The target is the phosphatase NudJ from Gammaproteobacteria.

Target sequence: MSYRSGQFWQPDVTVATVVERDGLLLMVEERVAGNAVFNQPAGHLEPDESIVQAAIRETLEETGWQVEPQAFIGAYQWAAPESGRHYLRMAFAAAPVAHVPERGLDEGIIAAHWLSPDAIQALSERHRSPLVWRTVRDYLDGRRHPLSILQSL

Starting minibinder: GPPPEVVEALREMAEELREEATPQELALLQVAFQRDGLPPRAMPREIAIRQLLKIAAHPDKYAGAAYDNHEAAEEIRARRRERDRDRDRDRDR

All the structures and effects here are model predictions, and none has been tested in the lab.

## Candidate 1: positions 35 and 40

We begin by changing the binder's Arg35 to Asn and Pro40 to Leu. Arg35 forms a salt bridge with target Glu29 and lies near target Arg126, while Pro40 rests against target Trp114.

The pair underperforms badly in silico, with no reliable placement on the target. Asn cannot keep a salt bridge and Leu may loosen the loop, but we cannot separate the two effects.

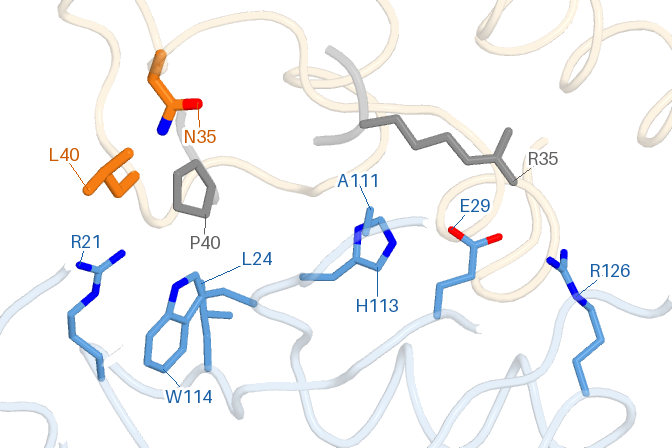
Arg35 to Asn and Pro40 to Leu, overlaid on the earlier pose near target Glu29, Trp114 and Arg126, with old side chains gray, new ones orange and target residues blue. Dashes in these pictures mark polar contacts in a single prediction; a bond that most other predictions lack is treated as absent in the text.

## Candidate 2: position 41

Next comes Arg41 to Val, in a binder loop that only grazes target Leu24.

Predicted binding is sharply reduced, and the pose becomes uncertain. So light a contact hardly explains this, though the loop may need a long, positively charged side chain.

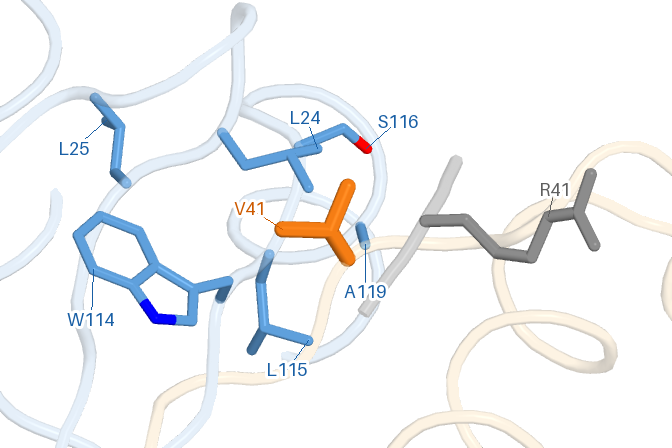
Arg41 to Val, overlaid on the earlier pose near target Leu24 and Trp114.

## Candidate 3: positions 27 and 34

Here we have Ala27 to Val and Gln34 to Glu, both in the binder's second helix. Ala27 nestles against target Ala119 and Leu123. Gln34 lies against target His113 and hydrogen-bonds to the backbone of Trp114.

This candidate comes out far behind in the prediction, without a convincing pose. Crowding at 27 or the new charge at 34 could be responsible.

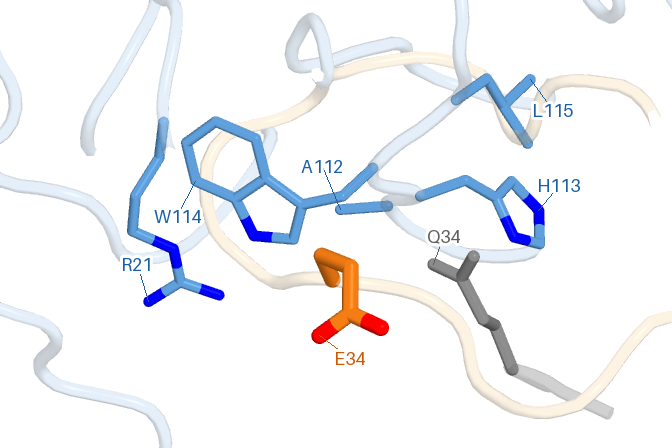
Gln34 to Glu, overlaid on the earlier pose near target His113 and Trp114.

## Candidate 4: position 27

Ala27 to Gly removes the methyl group that meets target Ala119 and Leu123.

The mutation is computed to be very unfavorable, leaving the binding mode in doubt. That methyl probably fills a snug nonpolar space, and glycine also tends to destabilize helices.

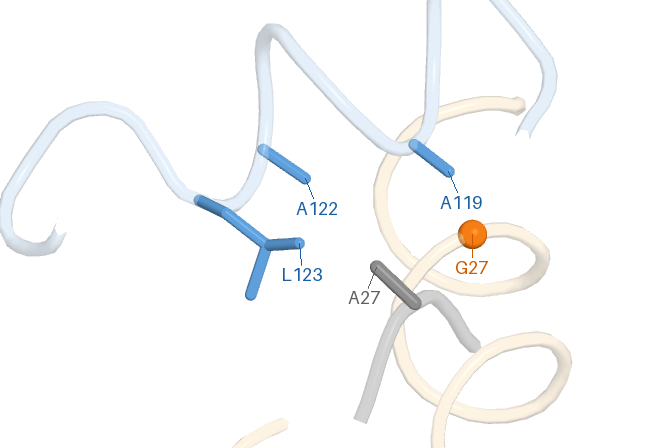
Ala27 to Gly, with target Ala119, Ala122 and Leu123.

## Candidate 5: position 33

Now consider Phe33 to Met, at a second-helix position with no lasting target contact.

It outperforms the starting design in silico and becomes the current lead. Met33 also stays clear of the target, but binder Gln24 gains a hydrogen bond to target Glu125. Perhaps the more flexible side chain lets the helix settle differently.

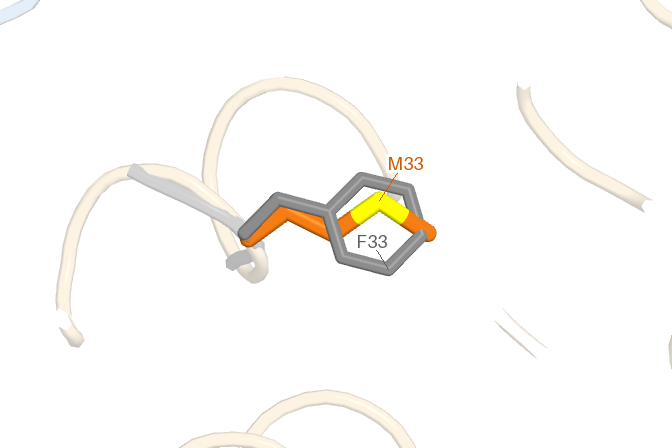
Phe33 to Met, with no target residue close enough to draw.

## Candidate 6: position 30

Gln30 to Asn shortens a second-helix side chain that leans on target Leu115.

Compared with the current lead, this is predicted to be very harmful, and no dependable pose emerges. Glutamine's reach may matter, as may its greater tendency to form a helix.

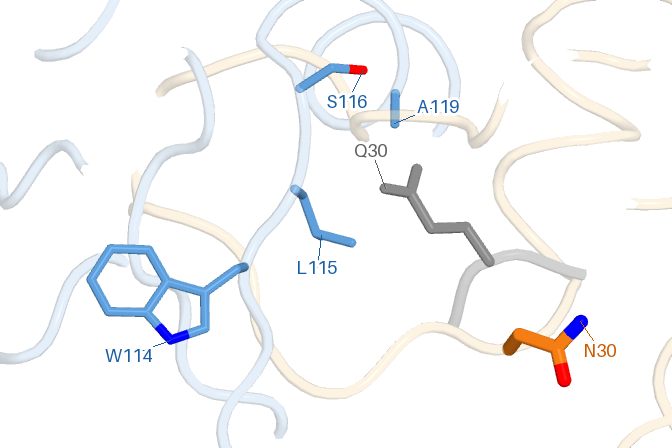
Gln30 to Asn, overlaid on the earlier pose near target Trp114 and Leu115.

## Candidate 7: position 27

With Ala27 to Ser, we add a hydroxyl to the group facing target Ala119 and Leu123.

The candidate falls far behind in the prediction, its placement unclear. Serine is small, but burying a hydroxyl against nonpolar neighbors likely costs more than it returns.

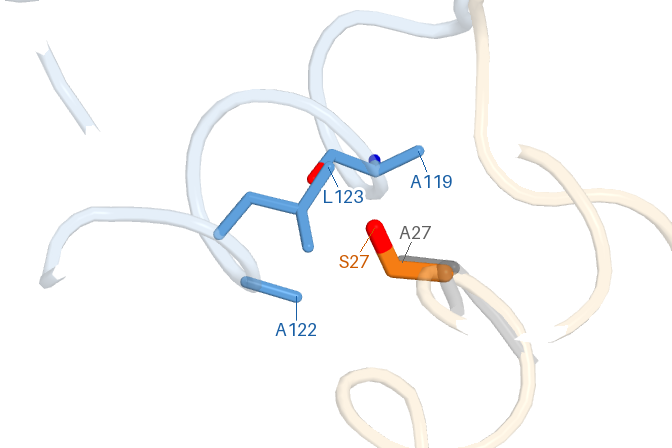
Ala27 to Ser, overlaid on the earlier pose near target Ala119 and Leu123.

## Candidate 8: positions 24 and 51

This candidate combines Gln24 to Thr and Gln51 to Leu. Gln24, in the second helix, hydrogen-bonds to target Glu125, whereas Gln51, in the third, has no regular target partner.

Predicted binding is improved, and both mutations join Met33 in the current lead. Thr24 hydrogen-bonds to the backbone of target Ala122, while Leu51 remains off the interface. A shorter side chain may make a better-defined bond, or leucine may steady the binder's fold, so neither gets sole credit.

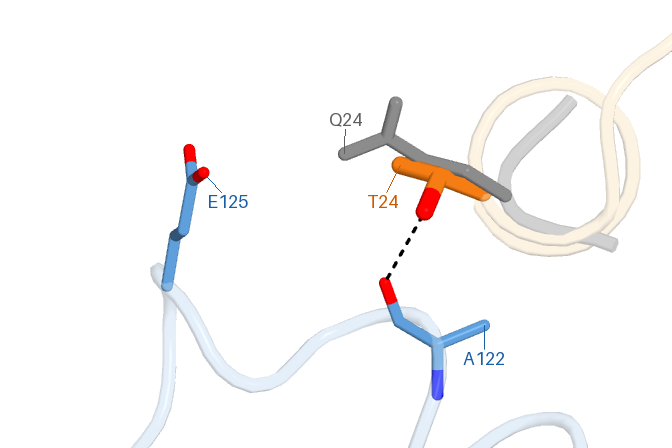
Gln24 to Thr, with target Ala122 and Glu125.

## Candidate 9: position 34

Gln34 to Trp replaces the amide that lies against target His113 and bonds to the Trp114 backbone.

The result is computed to be strongly unfavorable, with no trustworthy pose. A bulky, rigid ring probably cannot reproduce glutamine's hydrogen-bond geometry along this target strand.

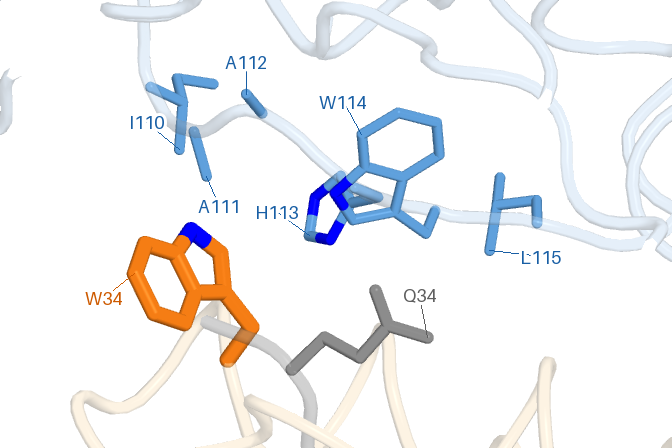
Gln34 to Trp, with target His113, Trp114 and Leu115.

## Candidate 10: position 27

Ala27 to Glu lengthens and charges the side chain that touches target Ala119 and Leu123.

It underperforms by a wide margin in silico, and the complex is poorly defined. Taken with glycine and serine, this suggests a site that wants a small, nonpolar group.

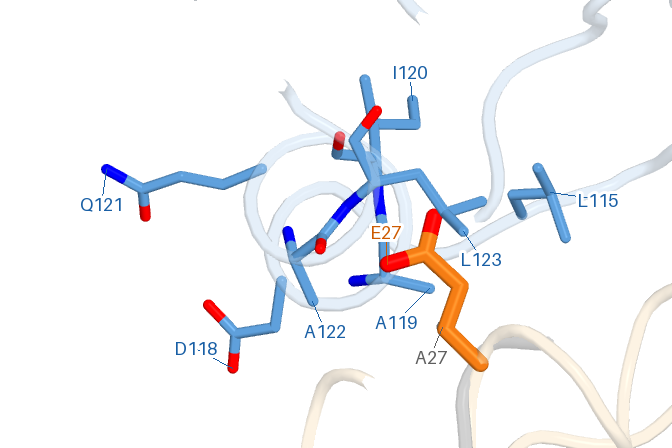
Ala27 to Glu, overlaid on the earlier pose near target Ala119 and Leu123.

## Candidate 11: positions 30 and 35

Now we have Gln30 to Tyr and Arg35 to Tyr. Gln30 contacts target Leu115, and Arg35 pairs with target Glu29, close to Arg126.

Predicted binding is greatly reduced, and the binder finds no clear position. The ring may fit poorly at 30, or the missing charge at 35 may be decisive. The pair cannot tell us which.

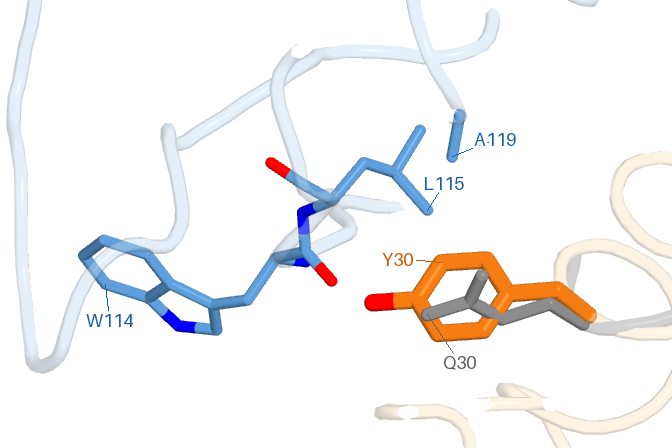
Gln30 to Tyr, overlaid on the earlier pose near target Trp114 and Leu115.

## Candidate 12: position 34

This time Gln34 to Glu comes alone, changing the residue that meets target His113 and the Trp114 backbone.

It is predicted to be highly harmful, with an unreliable pose. Glutamate has nearly the same shape but is charged and cannot donate a hydrogen bond, so the amide itself seems important. This mutation could account for candidate 3, leaving the effect of Val27 unknown.

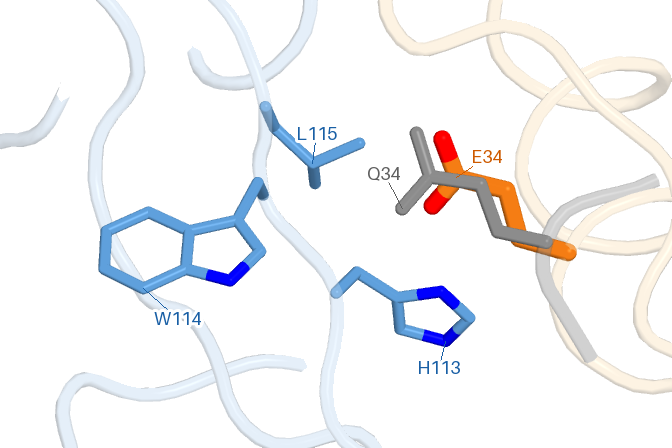
Gln34 to Glu, with target His113, Trp114 and Leu115.

## Candidate 13: position 39

Pro39 to Ala changes a binder loop residue that makes no consistent contact with the target.

The candidate comes out ahead in the prediction, and Ala39 is carried into the current lead. Alanine has no steady contact either, and binder Arg41 now approaches target Arg21. Two neighboring positive charges do not explain a gain, though removing proline may let the loop relax.

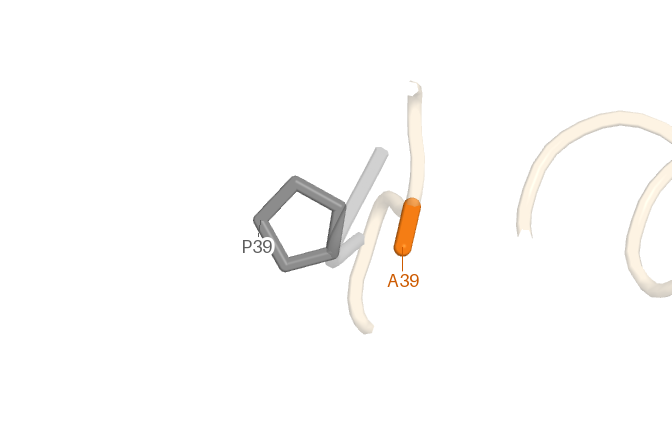
Pro39 to Ala, with no target residue near enough to show.

## Candidate 14: position 28

Leu28 to Val trims a second-helix side chain that sits against target Leu123.

This one underperforms the current lead in silico. Val28 hardly reaches Leu123. Binder Arg41 also loses contact with target Leu24, moves away from Arg21 and hydrogen-bonds to the Asp22 backbone. Leucine's length probably helps keep the helix seated.

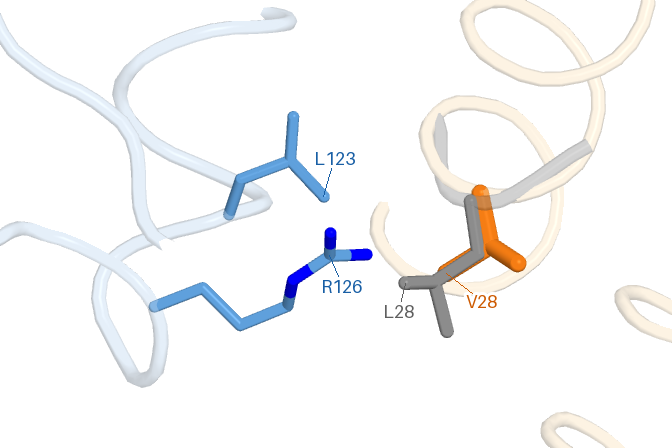
Leu28 to Val, with target Leu123 and Arg126.

## Candidate 15: position 41

We turn to Arg41 to Lys. In the current lead, this arginine forms a salt bridge with target Asp22, lies against Leu24 and sits near Arg21.

Predicted binding is essentially unchanged, so Arg41 stays. Lysine keeps the Asp22 and Leu24 contacts without the close approach to Arg21. Alongside the valine result, this suggests that length and positive charge are what count.

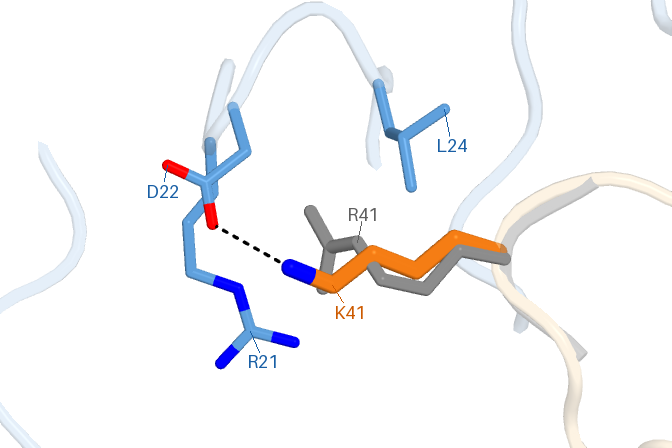
Arg41 to Lys, with target Arg21, Asp22 and Leu24.

## Candidate 16: position 31

Val31 to Gly removes a second-helix side chain that fits against target Phe38, His113 and Leu115.

The mutation is computed to be severely unfavorable, and the pose is no longer well defined. It likely leaves a cavity in this largely hydrophobic patch and weakens the helix too.

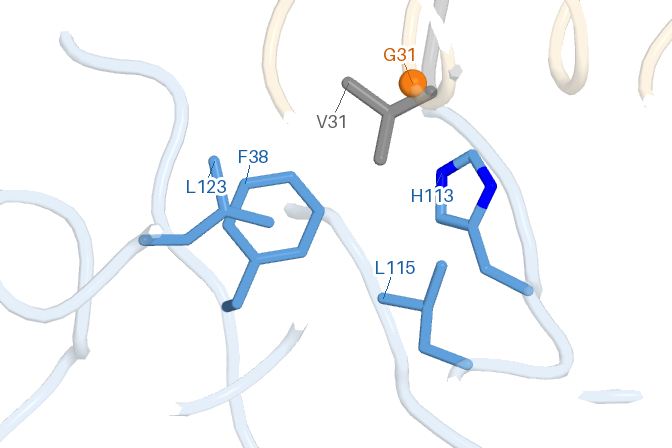
Val31 to Gly, overlaid on the earlier pose near target Phe38, His113 and Leu115.

## Candidate 17: position 25

Glu25 to Asp shortens an acidic second-helix residue with no persistent target contact.

It is predicted to be harmless but no real help, and the current lead keeps Glu25. Aspartate preserves the charge and likewise stays off the interface, which probably explains the tolerance.

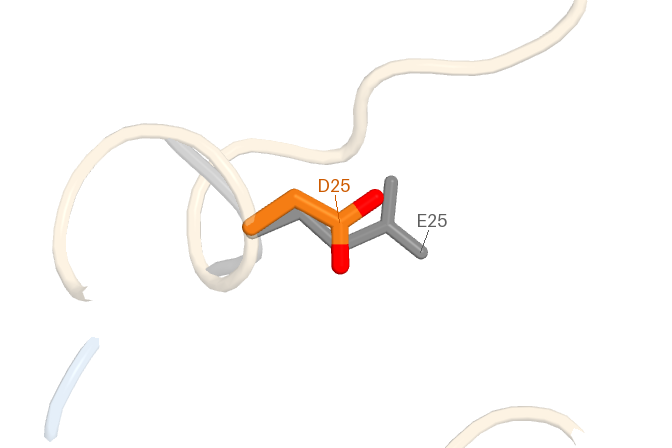
Glu25 to Asp, with no target residue within drawing range.

## What NudJ wants from a binder

The best design is candidate 13, which carries Gln24 to Thr, Phe33 to Met, Pro39 to Ala and Gln51 to Leu. It far outperforms the starting design in silico, with a confidently modelled interface.

Its sequence: GPPPEVVEALREMAEELREEATPTELALLQVAMQRDGLAPRAMPREIAIRLLLKIAAHPDKYAGAAYDNHEAAEEIRARRRERDRDRDRDRDR

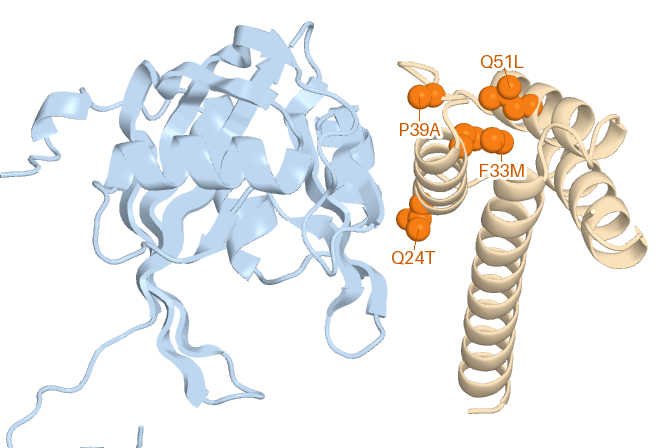
The final complex, with the target pale blue, the binder pale orange and the side chains that differ from the start as orange spheres.

The predictions favor a closely fitted nonpolar face on the binder's second helix: small Ala27 against target Ala119 and Leu123, longer Leu28 against Leu123, and Val31 against Phe38, His113 and Leu115. Beside it, they favor a neutral amide at binder position 34, hydrogen-bonding to target His113 and the Trp114 backbone. Binder Thr24 adds a bond to the target's Ala122 backbone. Gln30 also seems worth keeping, although it is not among the final contacts.

Around this core, the favored design pairs opposite charges. Binder position 41 suits Arg or Lys, reaching target Asp22 and Leu24. Binder Arg35, Glu75 and Arg79 pair with target Glu29, Arg126 and Glu125 respectively, though none of these three binder residues was changed alone.

The predictions argue against glycine at binder positions 27 and 31, polar or charged groups at 27, an acid or bulky ring at 34, and shortening to Val at 28 or 41 or to Asn at 30. They favor preserving this core and exploring nearby, since every predicted gain includes a mutation at a position with no steady target contact.